Substitutions in a minibinder against a gammaproteobacterial HPt domain-containing protein

The starting design is a 71-residue minibinder that lays its fourth helix against a helical surface of its target, an HPt domain-containing protein from Gammaproteobacteria.

Target sequence: MSQTAMDAGAFAEMKELMGSSFIEIITMCLQNLPEQLIQVEAAIKSQDADALFNVAHKMKSSCGSIGAFGLAKKIEVIELIGRDGTTNVSEQAYEELLSSATQVISILTAELATDGT

Starting design: MTDKELLEEIFEILEEAKIKISEKDKKSLEKAIAEDPEFKEELRDAYKEGGINGIRGIIMLIIQFLFFGPQ

The two are predicted to dock like this:
């Protein structure tokens, strides 16, 4: 609760900068983010620290590109656990990741609905 | 334009667009430019386009690389 999942200023700046290309970016995020969350869960269940690190890193990079800095911080917690060679993700860290990702998905979905293209 | 000059321009564009890129991703991008001539040429073509459309082209190519590129 202390930090929002999406930096509204950064998101608005990317939208303004990219113009009509912005819809393509948020479409890519909406297509990839749920799949990446499934991959995080799978890596934890299989105790595959390398898989956890790799998917979390890619999620962090993707989130950073659109201004989802709060989500990126939650992902970084997961990334560092995998980098250290474990999958010891606390229930709280996982729930915070899901909550933050849900906020980003909601924002992107709303943006698609208002653009209508 | 040299690979180094291209990379410097790309990083400047990303900084101005406030796109955060890790050191790991920087190294991956440098390697891709050195080893993938089609990717490099796409970046050069976008840069040569110039103006806002060139900047948007560079940014889109980098975002696609961050999503789908090798780790």
């Amino acid at each position: 609760m202390s930090q929002t999942a999406m930096d509204a200023g950064a998101f608005a700046e990317m939208k303004e900068l990219m113009g009509s290309s912005f819809i393509e970016i948020i479409t890519m995020c909406l297509q990839n983010l749920p799949e990446q969350l499934i991959q995080v869960e799978a890596a934890i269940k299989s105790q595959d620290a390398d898989a956890l690190f790799n998917v979390a890193h890619k999620m962090k990079s993707s989130c950073g590109s659109i201004g989802a800095f709060g989500l990126a911080k939650k992902i970084e917690v997961i990334e560092l656990i995998g980098r250290d060679g474990t999958t010891n993700v606390s229930e709280q860290a996982y729930e915070e990741l899901l909550s933050s990702a849900t906020q980003v998905i909601s924002i992107l979905t709303a943006e698609l609905a208002t653009d209508g293209t | 334009m040299t690979d180094k000059e291209l990379l410097e321009e790309i990083f400047e564009i990303l900084e101005e667009a406030k796109i955060k890129i890790s050191e790991k991703d920087k190294k991956s991008l440098e390697k891709a430019i050195a080893e993938d001539p089609e990717f490099k040429e796409e970046l050069r073509d976008a840069y040569k386009e110039g103006g806002i459309n060139g900047i948007r082209g560079i940014i889109m190519l980098i975002i696609q690389f961050l999503f789908f590129g090798p780790q």

Along that helix, binder Ile59, Met60, Ile63, Phe67 and Phe68 cover a largely nonpolar patch that includes target Leu17, Met18, Ile25, Met28 and Cys29. Binder Asp25, in the second helix, hydrogen-bonds to target His57 and Ser61, and binder Lys18 forms a salt bridge with target Glu13. All structures and binding changes here are computed predictions, not measurements.

The first design has lysine in place of Arg56, methionine in place of Gln64 and leucine in place of Phe67, and shows a large predicted loss. It cannot be placed reliably on the target. The original arginine hydrogen-bonds to the backbone of target Leu17, and the phenylalanine lies against target Met28, Cys29, Asn32 and Ser62, so disturbing either could be costly.

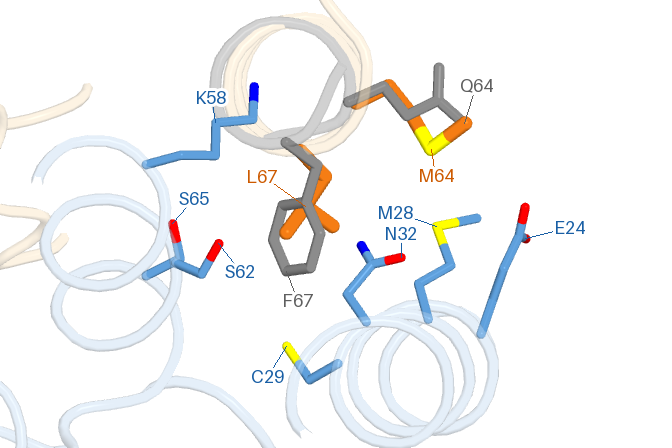
Leucine in place of Phe67 and methionine in place of Gln64 near target Met28, Cys29 and Asn32, with old side chains gray, new ones orange and target residues blue. Dashes in these pictures mark polar contacts in a single prediction; the discussion ignores those that don't recur across predictions.

With serine in place of Asp25, lysine in place of Ile55 and glutamine in place of Phe67, computed binding goes down sharply. The new contacts are uncertain, but serine lacks the carboxylate that engages target His57, and polar glutamine probably suits target Met28 and Cys29 poorly.

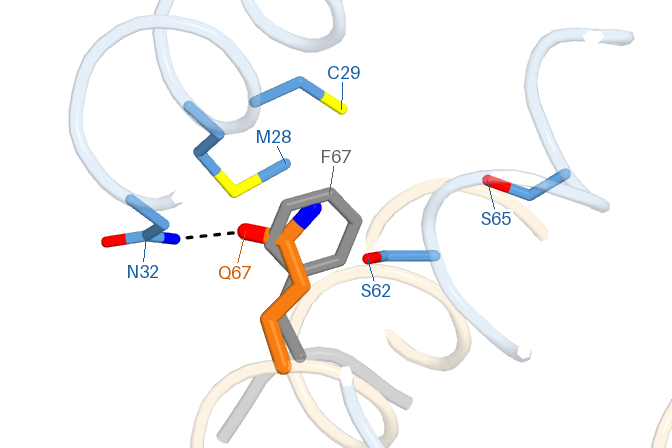
Glutamine in place of Phe67, with target Met28, Cys29 and Ser62.

Glutamate in place of Ile55, tyrosine in place of Phe68 and methionine in place of Gly69 are together strongly disfavored by the calculation. No dependable complex emerges. The backbone of binder Gly69 hydrogen-bonds to target Lys58, perhaps in a shape that methionine adopts less easily, and glutamate brings charge close to nonpolar target Leu17.

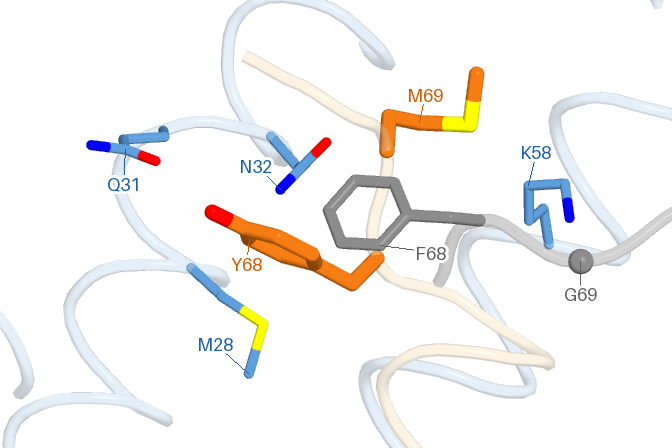
Tyrosine in place of Phe68 and methionine in place of Gly69, overlaid on the parent's pose near target Met28, Asn32 and Lys58.

A design with serine in place of Asp25, phenylalanine in place of Arg56 and leucine in place of Ile63 comes out far behind in the prediction. Its position is unresolved. A phenyl ring cannot reproduce arginine's hydrogen bond to target Leu17, and the shorter serine may not span target His57 and Ser61.

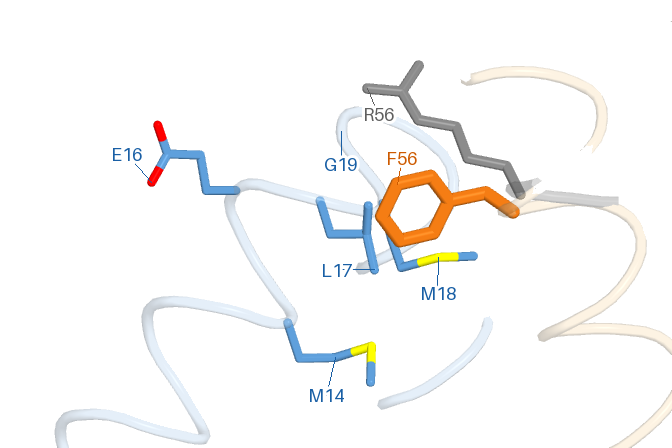
Phenylalanine in place of Arg56, overlaid on the parent's pose beside target Leu17 and Met18.

Phenylalanine in place of Lys20, glutamate in place of Lys24 and lysine in place of Ile63 give a large predicted loss. The modelled arrangement is unreliable, but binder Ile63 normally rests against target Ile25 and Ser65, where burying a charge would probably be expensive.

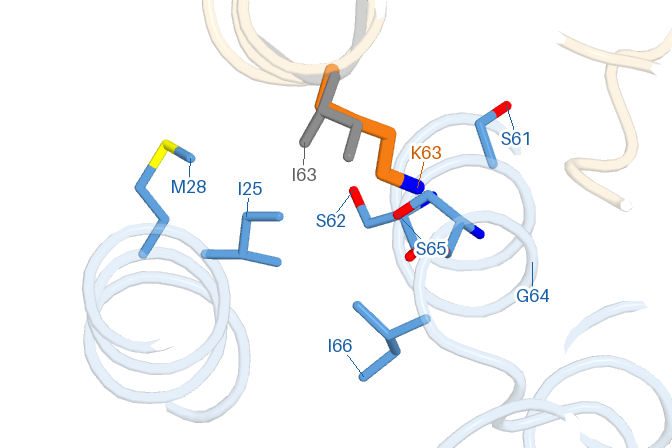
Lysine in place of Ile63, overlaid on the parent's pose near target Ile25 and Ser65.

With glutamate in place of Asp25 and leucine in place of Phe67, computed binding falls steeply. Although one substitution preserves charge and the other nonpolar character, no trustworthy placement results. This suggests that at least one site depends on side-chain length or shape.

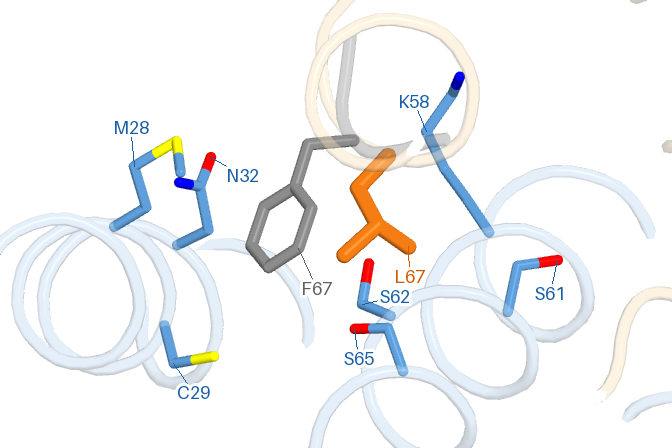
Leucine in place of Phe67, overlaid on the parent's pose near target Met28, Cys29 and Ser62.

Arginine in place of Lys20 and tyrosine in place of Lys24 give a predicted gain. Binder Arg20 keeps the loop's contact with target Phe69 and adds a backbone-to-backbone hydrogen bond with target Gly64. Binder Tyr24 rests against target His57, whereas the lysine also met target Phe53. Flat guanidinium and phenol groups may suit these aromatic neighbors, though their effects cannot be separated. This design replaces the start as the parent sequence.

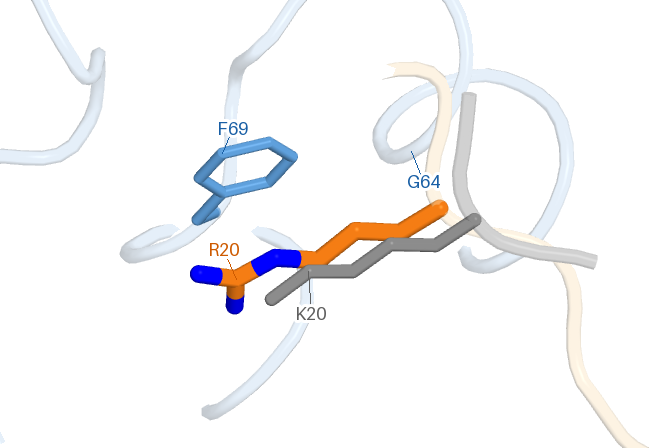
Arginine in place of Lys20, with target Gly64 and Phe69.

Alanine in place of Tyr24, leucine in place of Ile63 and leucine in place of Phe67 are heavily disfavored by the calculation. Alanine scarcely reaches target His57, and the hydrogen bond to target Gly64 disappears. Binder Leu63 keeps the isoleucine's partners, while Leu67 loses target Cys29 and gains a backbone hydrogen bond to target Lys58. Removing the two rings plausibly costs more than that bond returns.

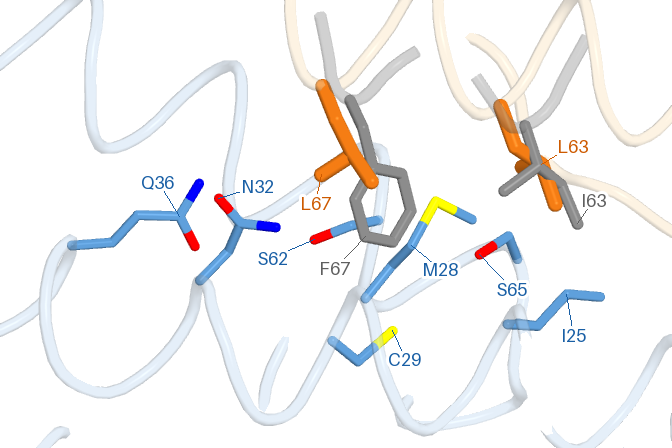
Leucine in place of both Phe67 and Ile63, with target Ile25, Met28, Cys29 and Ser65.

A design with isoleucine in place of Leu66 and valine in place of Phe67 comes out behind in the prediction. Isoleucine only grazes target Ser61, where leucine sat closely. Valine gives up target Met28 and Cys29 and merely brushes Asn32, Lys58 and Ser62. Both side chains branch near the backbone and seem to lack the reach.

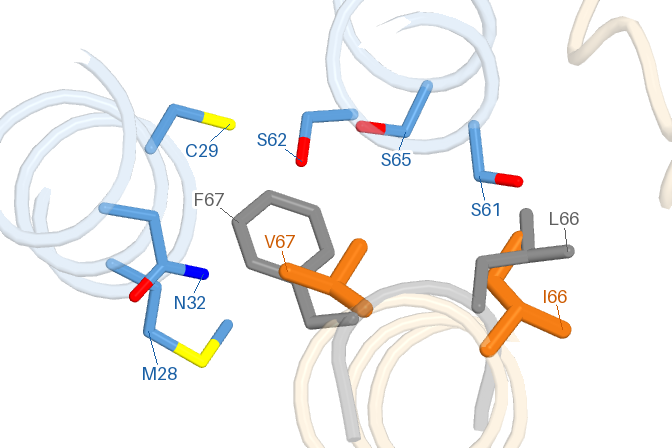
Valine in place of Phe67 and isoleucine in place of Leu66, with target Met28, Cys29 and Ser61.

With serine in place of Ala32, valine in place of Ile59 and phenylalanine in place of Leu66, computed binding goes up. The new ring covers target Ser61, Ser62 and Ser65, whose small side chains may leave room for it; leucine met only Ser61. Valine keeps target Met18 but loses Leu17, and binder position 32 has no steady target contact. Elsewhere, binder Tyr24, Asp25 and Phe68 gain contact with target Phe53, His57 and Asn32, respectively, while the loop at binder positions 18 to 20 loses contacts, including the bond to target Gly64. All three substitutions enter the parent sequence.

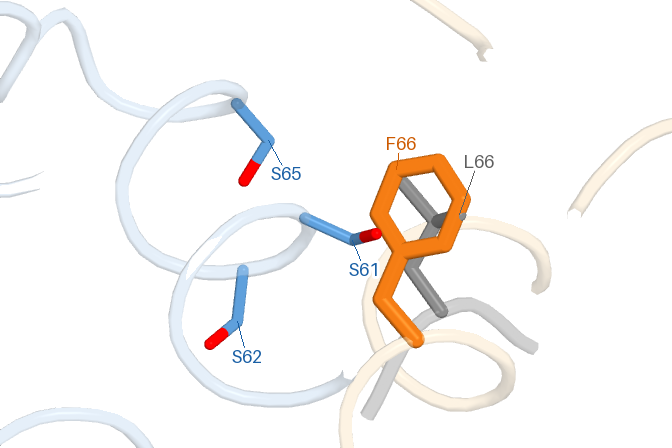
Phenylalanine in place of Leu66, with target Ser61, Ser62 and Ser65.

Isoleucine in place of Ala17, leucine in place of Phe66 and methionine in place of Gln71 leave computed binding about level. Leucine gives up target Ser62 and Ser65, although the binder backbone gains hydrogen bonds to target Lys58. Isoleucine sits closer to target Leu17, and methionine adds target Phe53 and His57 to the glutamine's partners. These changes may offset one another, and the parent sequence is kept.

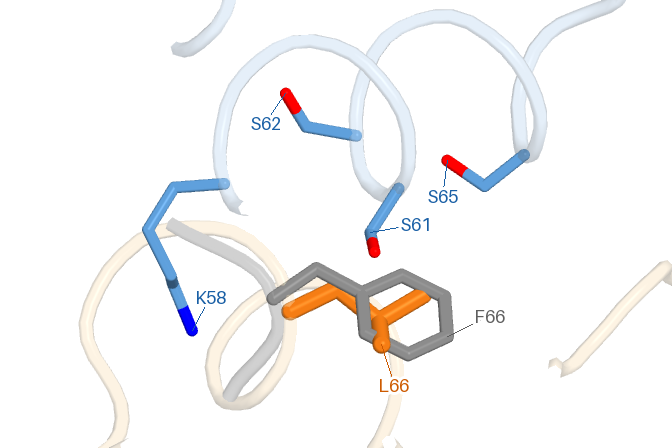
Leucine in place of Phe66, with target Lys58, Ser61, Ser62 and Ser65.

Leucine in place of Ile13, valine in place of Ile19 and isoleucine in place of Gln64 are favored by the calculation. Binder Ile64 meets target Met28 as glutamine did, and its nonpolar side chain may be the better match. Binder Val19 eases away from target Met14 as binder Val59 gains contact with it, while position 13 still has no steady target partner. The contacts do not single out a cause. All three substitutions are carried forward.

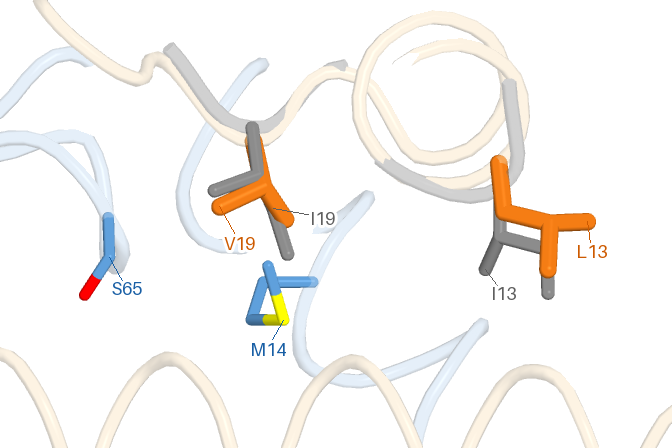
Valine in place of Ile19 and leucine in place of Ile13, with target Met14 and Ser65.

Asparagine in place of both Asp25 and Arg56, with methionine in place of Phe67, brings a large predicted loss. The complex is too uncertain to read. Possible causes are the missing charge beside target His57, the shorter reach toward target Leu17 and the absence of a ring against target Cys29.

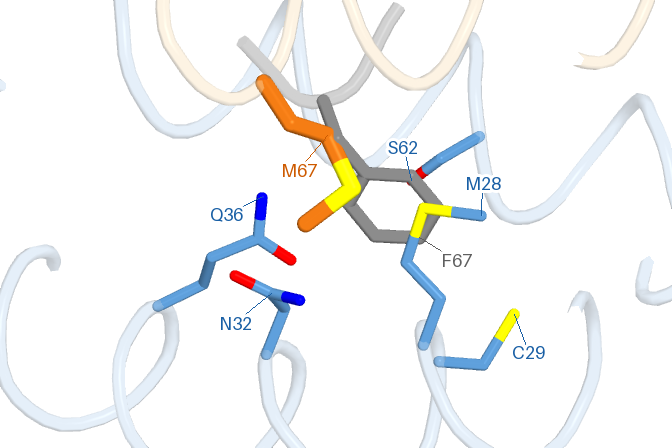
Methionine in place of Phe67, overlaid on the parent's pose near target Met28, Cys29 and Asn32.

With arginine in place of Val19 and threonine in place of Tyr24, the design comes out far behind in the prediction. It finds no well-defined position. Threonine is probably too small to cover target Phe53 and His57 as tyrosine does, and arginine would put bulk and charge near target Met14.

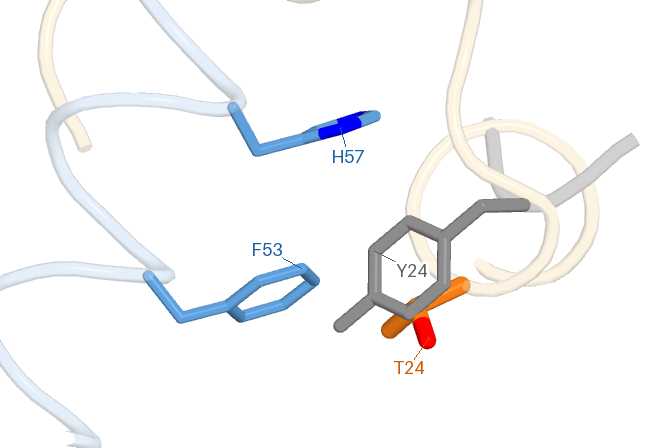
Threonine in place of Tyr24, overlaid on the parent's pose beside target Phe53 and His57.

Lysine in place of both Arg20 and Arg56, with leucine in place of Phe66, is disfavored by the calculation. Binder Lys20 still meets target Phe69, while binder Lys56 keeps target Met18 but loses the hydrogen bond to Leu17. Leucine again trades target Ser62 and Ser65 for backbone bonding to Lys58. Since that leucine also appears in a design with unchanged computed binding, the lost arginine bond may contribute, although the accompanying substitutions differ.

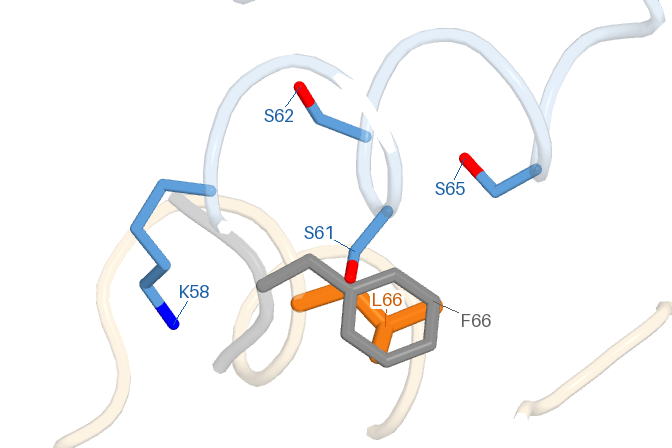
Leucine in place of Phe66, beside target Lys58, Ser61, Ser62 and Ser65.

With arginine in place of Ala17, aspartate in place of Ser22 and glutamine in place of Asp25, computed binding drops greatly. The binder's placement is again uncertain. Glutamine may disturb the hydrogen bonds to target His57 and Ser61, and the other substitutions add charges near target Leu17 and His57.

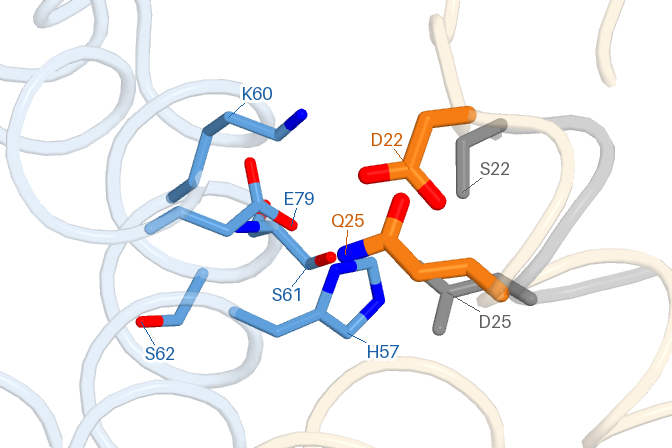
Glutamine in place of Asp25 and aspartate in place of Ser22, overlaid on the parent's pose near target His57, Lys60 and Ser61.

The best design overall carries Leu13, Val19, Arg20, Tyr24, Ser32, Val59, Ile64 and Phe66. It shows a large predicted gain over the start, with a confidently modelled interface.

Final design: MTDKELLEEIFELLEEAKVRISEYDKKSLEKSIAEDPEFKEELRDAYKEGGINGIRGIVMLIIIFFFFGPQ

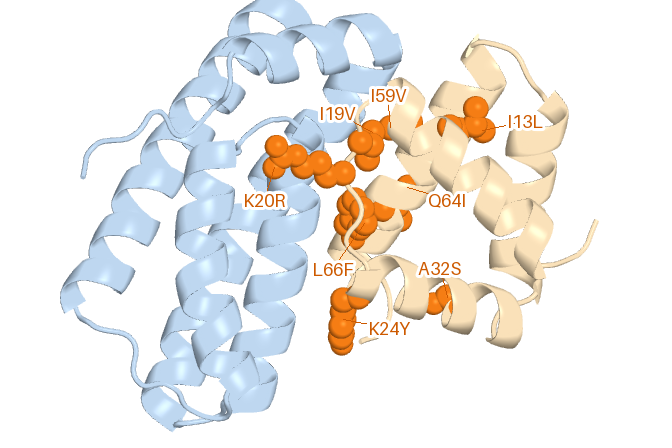
The final complex, with the target pale blue, the binder pale orange and side chains that differ from the start as orange spheres.

Because every design changes several residues, preferences at single positions are inferences. The predictions favor a nonpolar helix face, with binder Val59, Met60, Ile63, Ile64, Phe67 and Phe68 covering the target's methionine-rich patch and binder Phe66 lying over its serines. They also favor binder Tyr24 beside target Phe53 and His57, together with binder Arg20 beside target Phe69. The favored polar anchors are a short carboxylate at binder position 25, for target His57 and Ser61, and a long arginine at position 56, for the backbone of target Leu17. Every design that replaces binder Asp25, Arg56 or Phe67, even conservatively, shows a predicted loss. The predictions likewise argue against small side chains at binder position 24 and charges at positions 19, 55 and 63.